The surface this binder covers runs from a pair of target strands onto the helices on either side, mixing leucines and aromatic rings with polar side chains and exposed backbone. It belongs to a response regulator receiver protein from Gracilinema caldarium, and the 85-residue minibinder meets it with helices 1 and 3. All structures and binding effects described here are computed, with none measured.

Target sequence: MVQHGSILLVEDDLSQQEYLEMILERLDISADIAGTKKEAQYLLETSITTNSPYKLIILDILLPDGTGSELLQMIRTDPMYKEVYQPTKIIMLTALDDLKYTAGSFAQECDFYLTKPIQKEQFLSLLNFIKIV

Starting binder sequence: SEEEEEEERRKALMFLIRSAAKELMEKLEKLEKKVDDPAIKELKDILKKLEENIDEAENDMDALKKMYRIAVRVLARIAEISAQV

This is the structural model for those sequences.
């Protein structure tokens, strides 16, 4: 059985990856990281074949090869994913100044969102609410 | 205890709702200066109602979850309005 993190973080900005990863490490939470939509799709496909779905997925809306909202739509509507991932919570990361580039990205309703720059207290409160630990 | 954990979860969600309402209201106020769209006033009124009603919902997890979803829908509407500017 392949062991992987409990959380999938999809974020292309290395500084943001490191920031969130450091917060998660202090909580003893492991995360798999994808910097592109394609990498995230690979990890999601692997999670299905190994019967190891993530408990939480954190998706940046703007990615170099597409949008996180496309992944959200896939996870929530594609027959390969929707039953297995129904209990998984999905957090969308967005910048309020970039909302004009994300119109339509919220057609599939997310469970939670966080705005960039991500406030540590908001992130911790969200993790506490979800009981990921 | 289970009661303490549930109270902590409700407090966390209340904090998230307040944070969202504040951030979205600030964005709407900036957007209002650039766009003359009556939806902006409607969204601001929705956020004001969230803030006014949050304390009376503090012991009702289902109500708090619905209030957070309203905030998410406001975000989606702001994105749509922003794209038309």
């Amino acid at each position: 059985m392949v062991q992987h993190g409990s959380i999938l973080l999809v974020e292309d900005d290395l500084s943001q990856q490191e920031y969130l990863e450091m917060i998660l490490e202090r909580l003893d939470i492991s995360a798999d990281i994808a910097g592109t939509k394609k990498e995230a799709q690979y990890l999601l496909e692997t999670s299905i074949t190994t019967n190891s779905p993530y408990k939480l997925i954190i998706l940046d809306i703007l990615l170099p090869d597409g949008t996180g909202s496309e992944l959200l739509q896939m996870i929530r509507t594609d027959p390969m994913y929707k039953e297995v991932y129904q209990p998984t919570k999905i957090i969308m990361l967005t910048a309020l100044d970039d909302l004009k580039y994300t119109a339509g990205s919220f057609a599939q309703e997310c469970d939670f969102y966080l705005t960039k720059p991500i406030q540590k207290e908001q992130f911790l409160s969200l993790l506490n609410f979800i009981k990921i630990v | 205890s289970e009661e303490e954990e549930e109270e902590e979860r409700r407090k966390a969600l209340m904090f998230l709702i307040r944070s969202a309402a504040k951030e979205l209201m600030e964005k709407l106020e900036k957007l209002e200066k650039k766009v003359d769209d009556p939806a902006i006033k409607e969204l601001k009124d929705i956020l004001k109602k969230l803030e006014e009603n949050i304390d009376e919902a503090e012991n009702d997890m289902d109500a708090l979850k619905k209030m957070y979803r309203i905030a998410v829908r406001v975000l989606a509407r702001i994105a749509e309005i922003s794209a038309q500017v």

Below, residues numbered up to 85 are the binder's, and those above 90 are the target's. Each mutant is made from the best design so far and compared with it.

Q: In helix 1, R9 hydrogen-bonds to the target's F129 backbone and touches K131, while L13 rests on F129. In helix 3, Y68 touches F112 and bonds to the Y113 backbone, and L75 sits among L99, F106 and Y113. Will R9→Y, L13→M, Y68→F and L75→V let the binder engage the target more strongly?

A: No, far less strongly, by prediction. The mutant cannot be placed reliably on the target, so its contacts are unknown. Disturbing both helices at once may be too much.

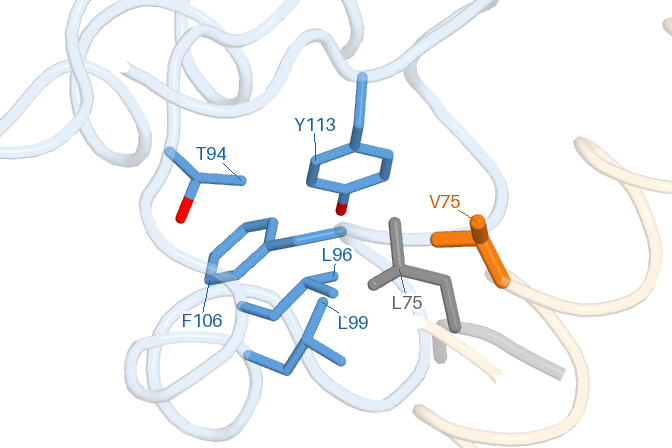
L75→V near target T94, L96, L99, F106 and Y113, with the old side chain gray, the new one orange and target residues blue. Here and below, any dashes link polar atoms that lie close in one sampled model; the text follows the consensus of the predictions, so the two can differ.

Q: A12, in helix 1, lies against target S125. Does the binder bind better with A12→D?

A: Yes, it is predicted to bind better, and D12 is kept. The aspartate still touches S125 and adds hydrogen bonds to S125 and N128. Its carboxylate probably suits these polar groups, which alanine's methyl cannot bond with.

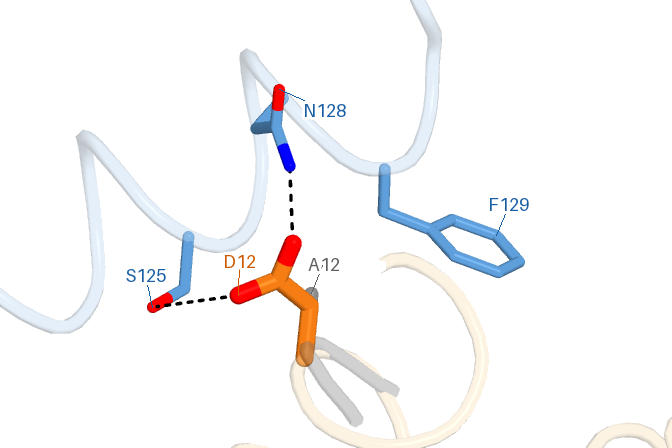
A12→D beside target S125, N128 and F129.

Q: K27 in helix 1 bonds to the L96 backbone and touches L96 and L99, while A83, near the end of helix 3, touches K100. How do K27→F and A83→K alter the interaction?

A: The modelled interaction is enhanced, and both mutations carry forward. F27 lies against L96 and D97, while K83 keeps the K100 contact and bonds to the T102 backbone. Either the ring's cover of leucine or the lysine's longer reach could be responsible.

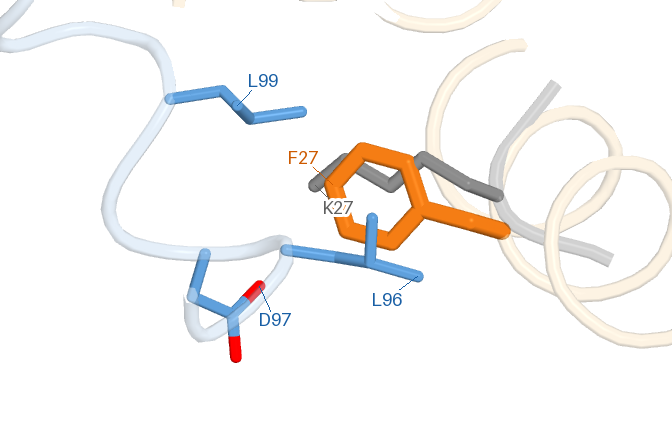
K27→F beside target L96, D97 and L99.

Q: A79, in helix 3, rests on target L99. Should A79→G be considered a gain-of-binding variant?

A: No, the predicted effect is neutral, and A79 stays. Glycine only grazes L99, K100 and T102, suggesting that the alanine's methyl contributes little.

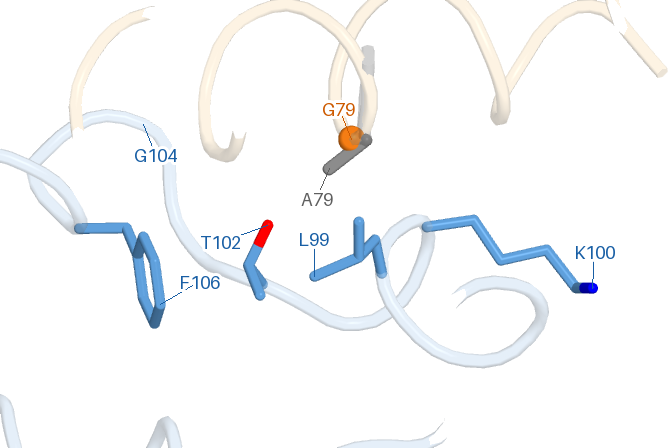
A79→G near target L99, K100, T102, G104 and F106.

Q: The F27 ring lies against target L96 and D97. Will F27→D let the binder engage more strongly?

A: No, about as strongly in the prediction, so F27 stays. D27 still touches L96, and binder K30 joins it there. An aromatic ring seems unnecessary at this position.

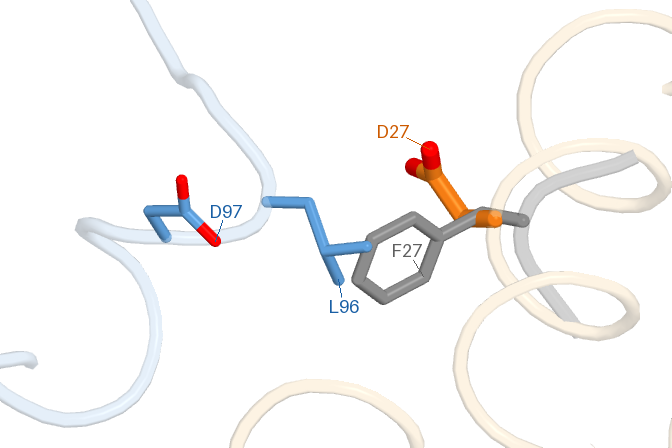
F27→D beside target L96 and D97.

Q: A20 in helix 1 grazes Y113. In helix 3, A71 has no steady partner, V72 touches A107 and Y113, and A76 touches G104. Does the binder bind better with A20→S, A71→I, V72→L and A76→G?

A: Yes, computed binding is better, and all four are kept. S20 and I71 both meet Y113, L72 turns to F112, and G76 only brushes G104 and A107. Fuller packing around the two aromatic strand residues is a plausible reason, though no single mutation can be credited.

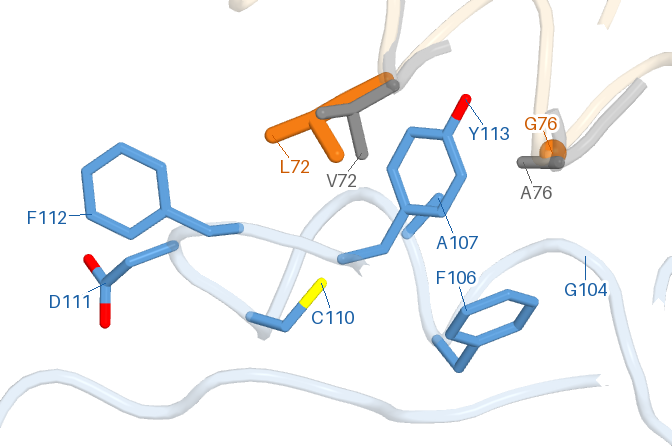
V72→L and A76→G near target G104, F106, A107, F112 and Y113.

Q: E80, in helix 3, touches target G104 and hydrogen-bonds to its backbone. How does E80→S alter the interaction?

A: It leaves the predicted interaction essentially unaltered, and E80 stays. Serine hardly reaches G104, but K83 bonds to the K100 and T102 backbones, perhaps making up the loss.

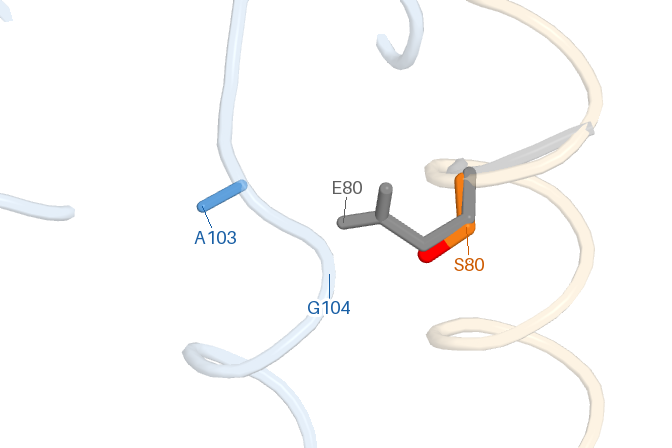
E80→S beside target A103 and G104.

Q: L72 rests on target F112, and K83 on K100. Should the mutant with L72→P and K83→L be considered a gain-of-binding variant?

A: No, it is predicted to lose binding heavily. P72 touches A107 in place of F112, L83 scarcely meets K100, and E80 leaves G104. Proline lacks the backbone NH that a helix uses, so it may distort helix 3, although its effect is not isolated.

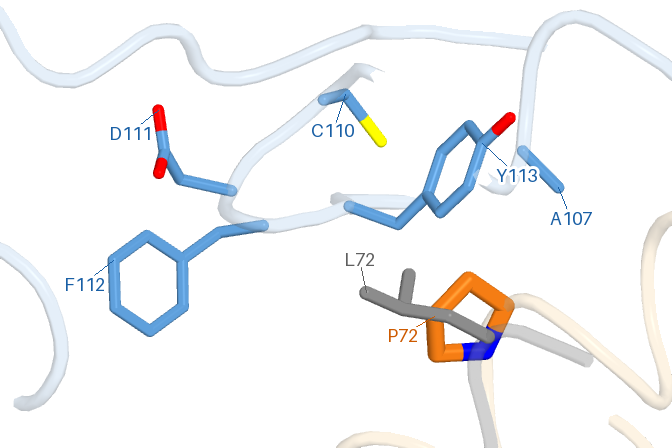
L72→P near target A107, C110, D111, F112 and Y113.

Q: E8 in helix 1 grazes N128, L72 touches F112, G76 brushes G104 and A107, and K83 touches K100. Will E8→K, L72→M, G76→D and K83→Y let the binder engage more strongly?

A: No, weaker engagement is expected. K8 still grazes N128, M72 spans A107, F112 and Y113, D76 bonds to the S105 and F106 backbones, and Y83 moves to T102 and A103. E80 loses G104. The added contacts do not explain the decline, though stripping water from D76 could cost more than its bonds return.

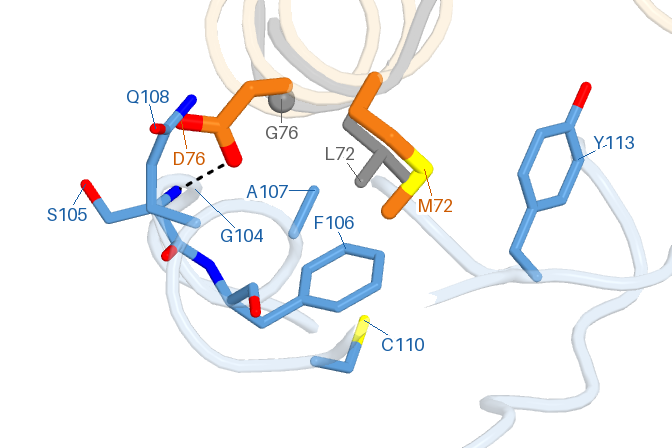
L72→M and G76→D near target G104, S105, F106, A107 and Y113.

Q: F27 touches target L96 and D97, and S82 in helix 3 touches K100. Does the binder bind better with F27→W and S82→Q?

A: No, predicted binding is about the same, and neither is adopted. W27 spreads over T94, A95, L96, L99 and T115, while Q82 bonds to D97 and the L96 backbone. Extra contact in this area apparently brings little.

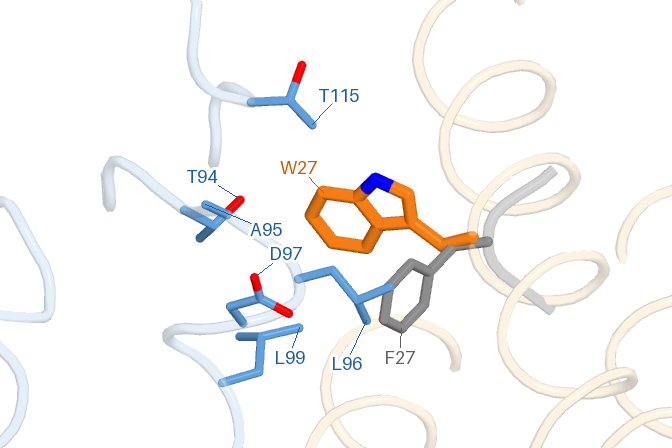
F27→W among target T94, A95, L96, D97, L99 and T115.

Q: D12 bonds to S125 and N128, F27 touches L96 and D97, L72 meets F112, and A79 meets L99. How do D12→N, F27→W, L72→S and A79→V alter the interaction?

A: The computed interaction is greatly diminished. N12 keeps S125 but loses N128, and S72 trades F112 for Y113. W27 spreads out as before, and V79 reaches beyond L99 to T102, A103, G104 and F106. Since W27 is tolerated in the previous mutant, the lost contacts at 12 and 72 or crowding at 79 are likelier causes.

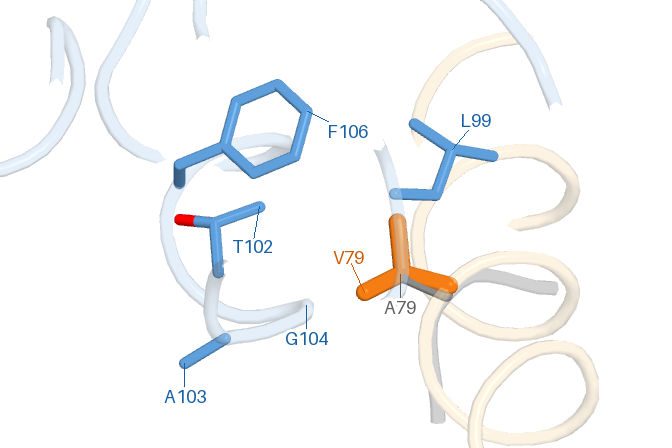
A79→V near target L99, T102, A103, G104 and F106.

Q: S19 in helix 1 bonds to Q122, F27 touches L96 and D97, L75 sits among L99, F106 and Y113, and A79 meets L99. Do S19→N, F27→W, L75→I and A79→M make a gain-of-binding variant?

A: No, the mutant loses binding in the prediction. N19 drops the Q122 bond, and I75 touches A107 and Y113, giving up L99 and F106. W27 and M79 both make wide contact, the methionine reaching M92. That bulk probably cannot replace leucine's fit at 75.

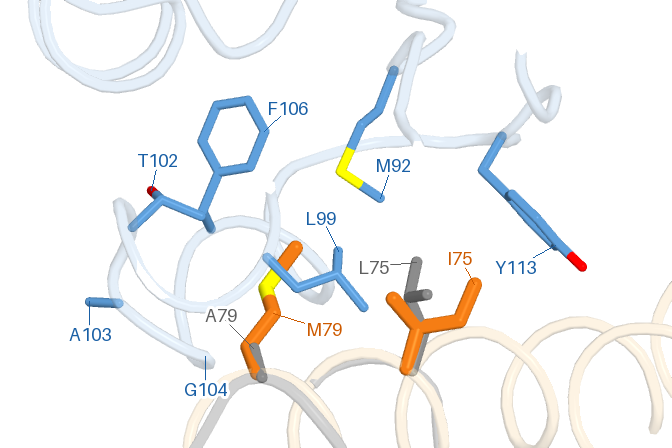
A79→M and L75→I near target M92, L99, T102, F106 and Y113.

Q: S19 bonds to Q122, F27 touches L96 and D97, I71 rests on Y113, and E80 bonds to the G104 backbone. Will S19→Y, F27→Y, I71→K and E80→M let the binder engage more strongly?

A: No, less strongly, as modelled. Y27 gains bonds to D97 and the L96 backbone, but Q122 loses its bonds from both position 19 and E23. K71 and M80 hardly reach their old partners. A charge beside the Y113 ring or bulk beside Q122 may be to blame.

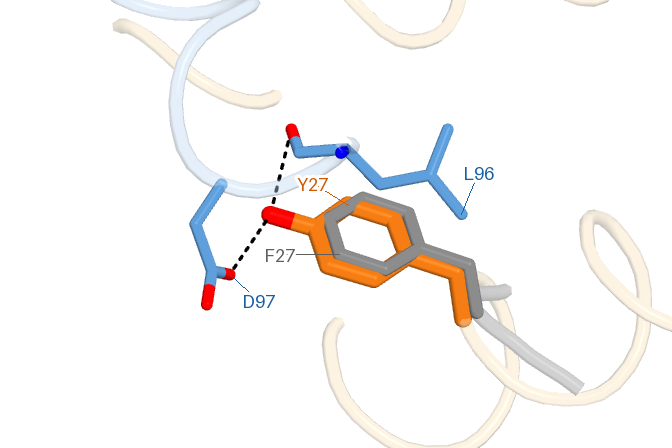
F27→Y beside target L96 and D97.

Q: S19 hydrogen-bonds to target Q122, and I71 lies against Y113. Does the binder bind better with S19→D and I71→L?

A: No, about the same by prediction, so S19 and I71 stay. D19 keeps a bond to Q122, although E23 loses its own. L71 has no steady contact, while S20 gains a bond to Y113. The lost contacts appear dispensable or offset.

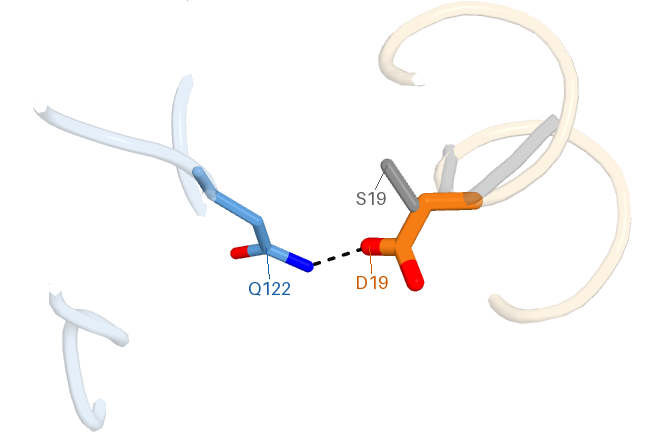
S19→D beside target Q122.

Q: Along helix 1, D12 bonds to S125 and N128, R18 has no steady partner, S19 bonds to Q122, and S20 touches Y113. How do D12→N, R18→K, S19→P and S20→T alter the interaction?

A: The predicted interaction is diminished. K18 and T20 behave like their predecessors, but N12 loses N128, P19 touches Q122 without bonding, and L16 leaves S125. Lost polar bonds and a proline within the helix could both contribute.

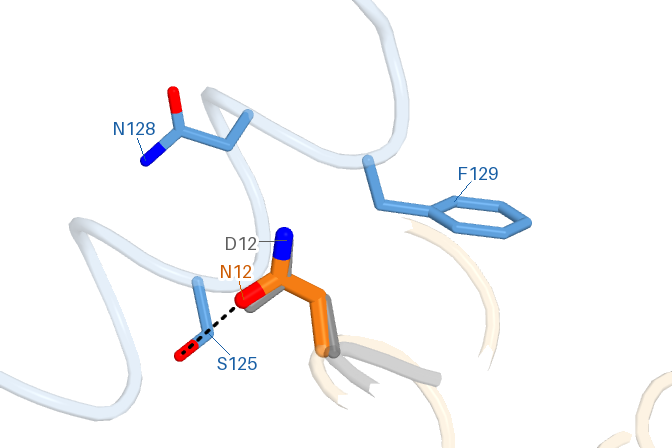
D12→N beside target S125, N128 and F129.

Q: Along helix 3, I71 touches Y113, L75 meets L99, F106 and Y113, G76 brushes G104 and A107, and A79 touches L99. Should the mutant with I71→L, L75→V, G76→Q and A79→W count as gaining binding?

A: No, a large loss is predicted. L71 leaves Y113, yet V75 keeps all three partners, Q76 bonds to the G104 and A107 backbones, and W79 bonds to those of L99 and T102. Bulk at 76 and 79 may shift the whole binder, which would fit the distant D12 losing its S125 bond.

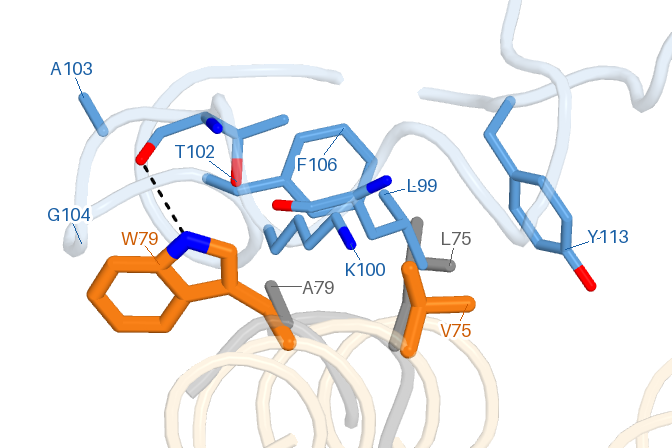
A79→W and L75→V near target L99, K100, T102, G104, F106 and Y113.

Q: F27 touches L96 and D97, G76 brushes G104 and A107, A79 meets L99, and E80 bonds to the G104 backbone. Will F27→L, G76→Q, A79→I and E80→Q let the binder engage more strongly?

A: No, computed engagement is far weaker. L27 only skims L96 and L99, and Q80 has no steady partner. Q76 bonds to the G104 backbone, and I79 touches L99 and F106. Because 27 and 80 tolerate other changes, enlarging 76 and 79 is again the likelier cause.

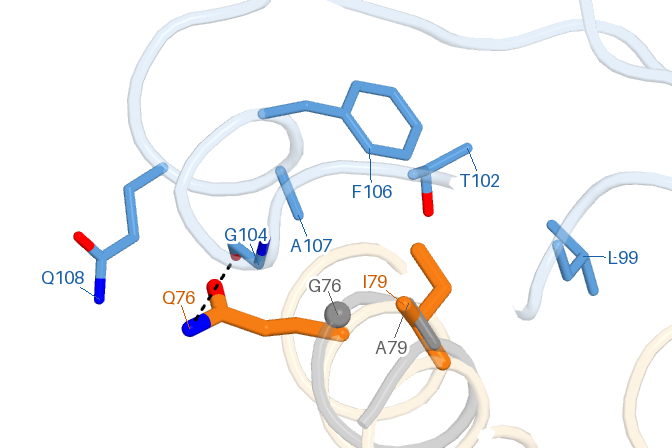
A79→I and G76→Q near target L99, T102, G104, F106, A107 and Q108.

Q: Y68 touches F112 and bonds to the Y113 backbone, while L75 meets L99, F106 and Y113. Does the binder bind better with Y68→F and L75→V?

A: No, it is expected to bind worse. F68 keeps F112 but has no hydroxyl for the backbone bond, and the shorter V75 misses F106. Either loss could explain the result, conservative as both mutations look.

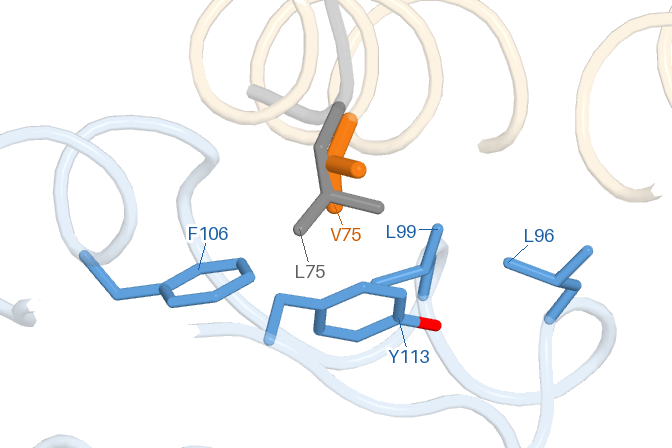
L75→V near target L96, L99, F106 and Y113.

Q: L75 sits among target L99, F106 and Y113, and E80 bonds to the G104 backbone. How do L75→R and E80→Q alter the interaction?

A: The modelled interaction is sharply diminished. R75 keeps Y113 and bonds to T115 but abandons L99 and F106, while Q80 only grazes G104. Given that E80→S is neutral, placing a charge in this hydrophobic patch is probably the main cost.

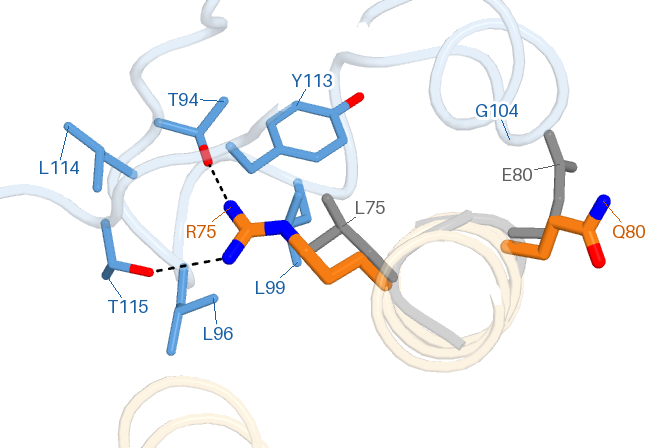
L75→R and E80→Q near target L96, L99, G104, Y113 and T115.

The best design overall carries A12→D, A20→S, K27→F, A71→I, V72→L, A76→G and A83→K. It is predicted to bind far better than the starting design, with a confidently modelled interface.

Final binder sequence: SEEEEEEERRKDLMFLIRSSAKELMEFLEKLEKKVDDPAIKELKDILKKLEENIDEAENDMDALKKMYRIILRVLGRIAEISKQV

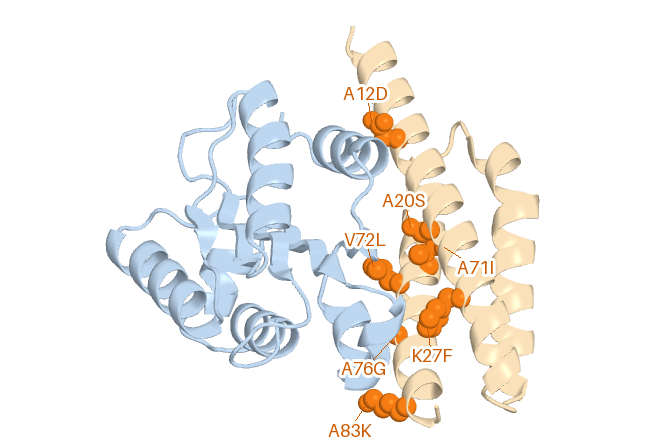
The final complex, with the target pale blue, the binder pale orange and side chains that differ from the start as orange spheres.

The predictions favor a binder with a hydrophobic center on helix 3: leucine at 75 against target L99, F106 and Y113, leucine at 72 on F112, and tyrosine at 68 to touch F112 while bonding to the Y113 backbone. S20 and I71 add cover around Y113, though the I71 contact seems replaceable.

On helix 1, they favor aspartate at 12 for target S125 and N128, the only gain traced to a single mutation. A small polar residue at 19 suits Q122, and E23 bonds to T115 and Q122. R9, L13 and helix 3's M61 surround F129, while F15 and L16 lie along the same target helix, although none of these five is tested alone.

Binder positions 27 and 80 accept some variety, whereas 76 and 79 appear best kept small. The predictions disfavor mutants with bulk at those two positions, proline within either contacting helix, or a charged or beta-branched residue at 75, with the caution that these lessons come from combined mutations. Additional contacts alone are no sign of better predicted binding.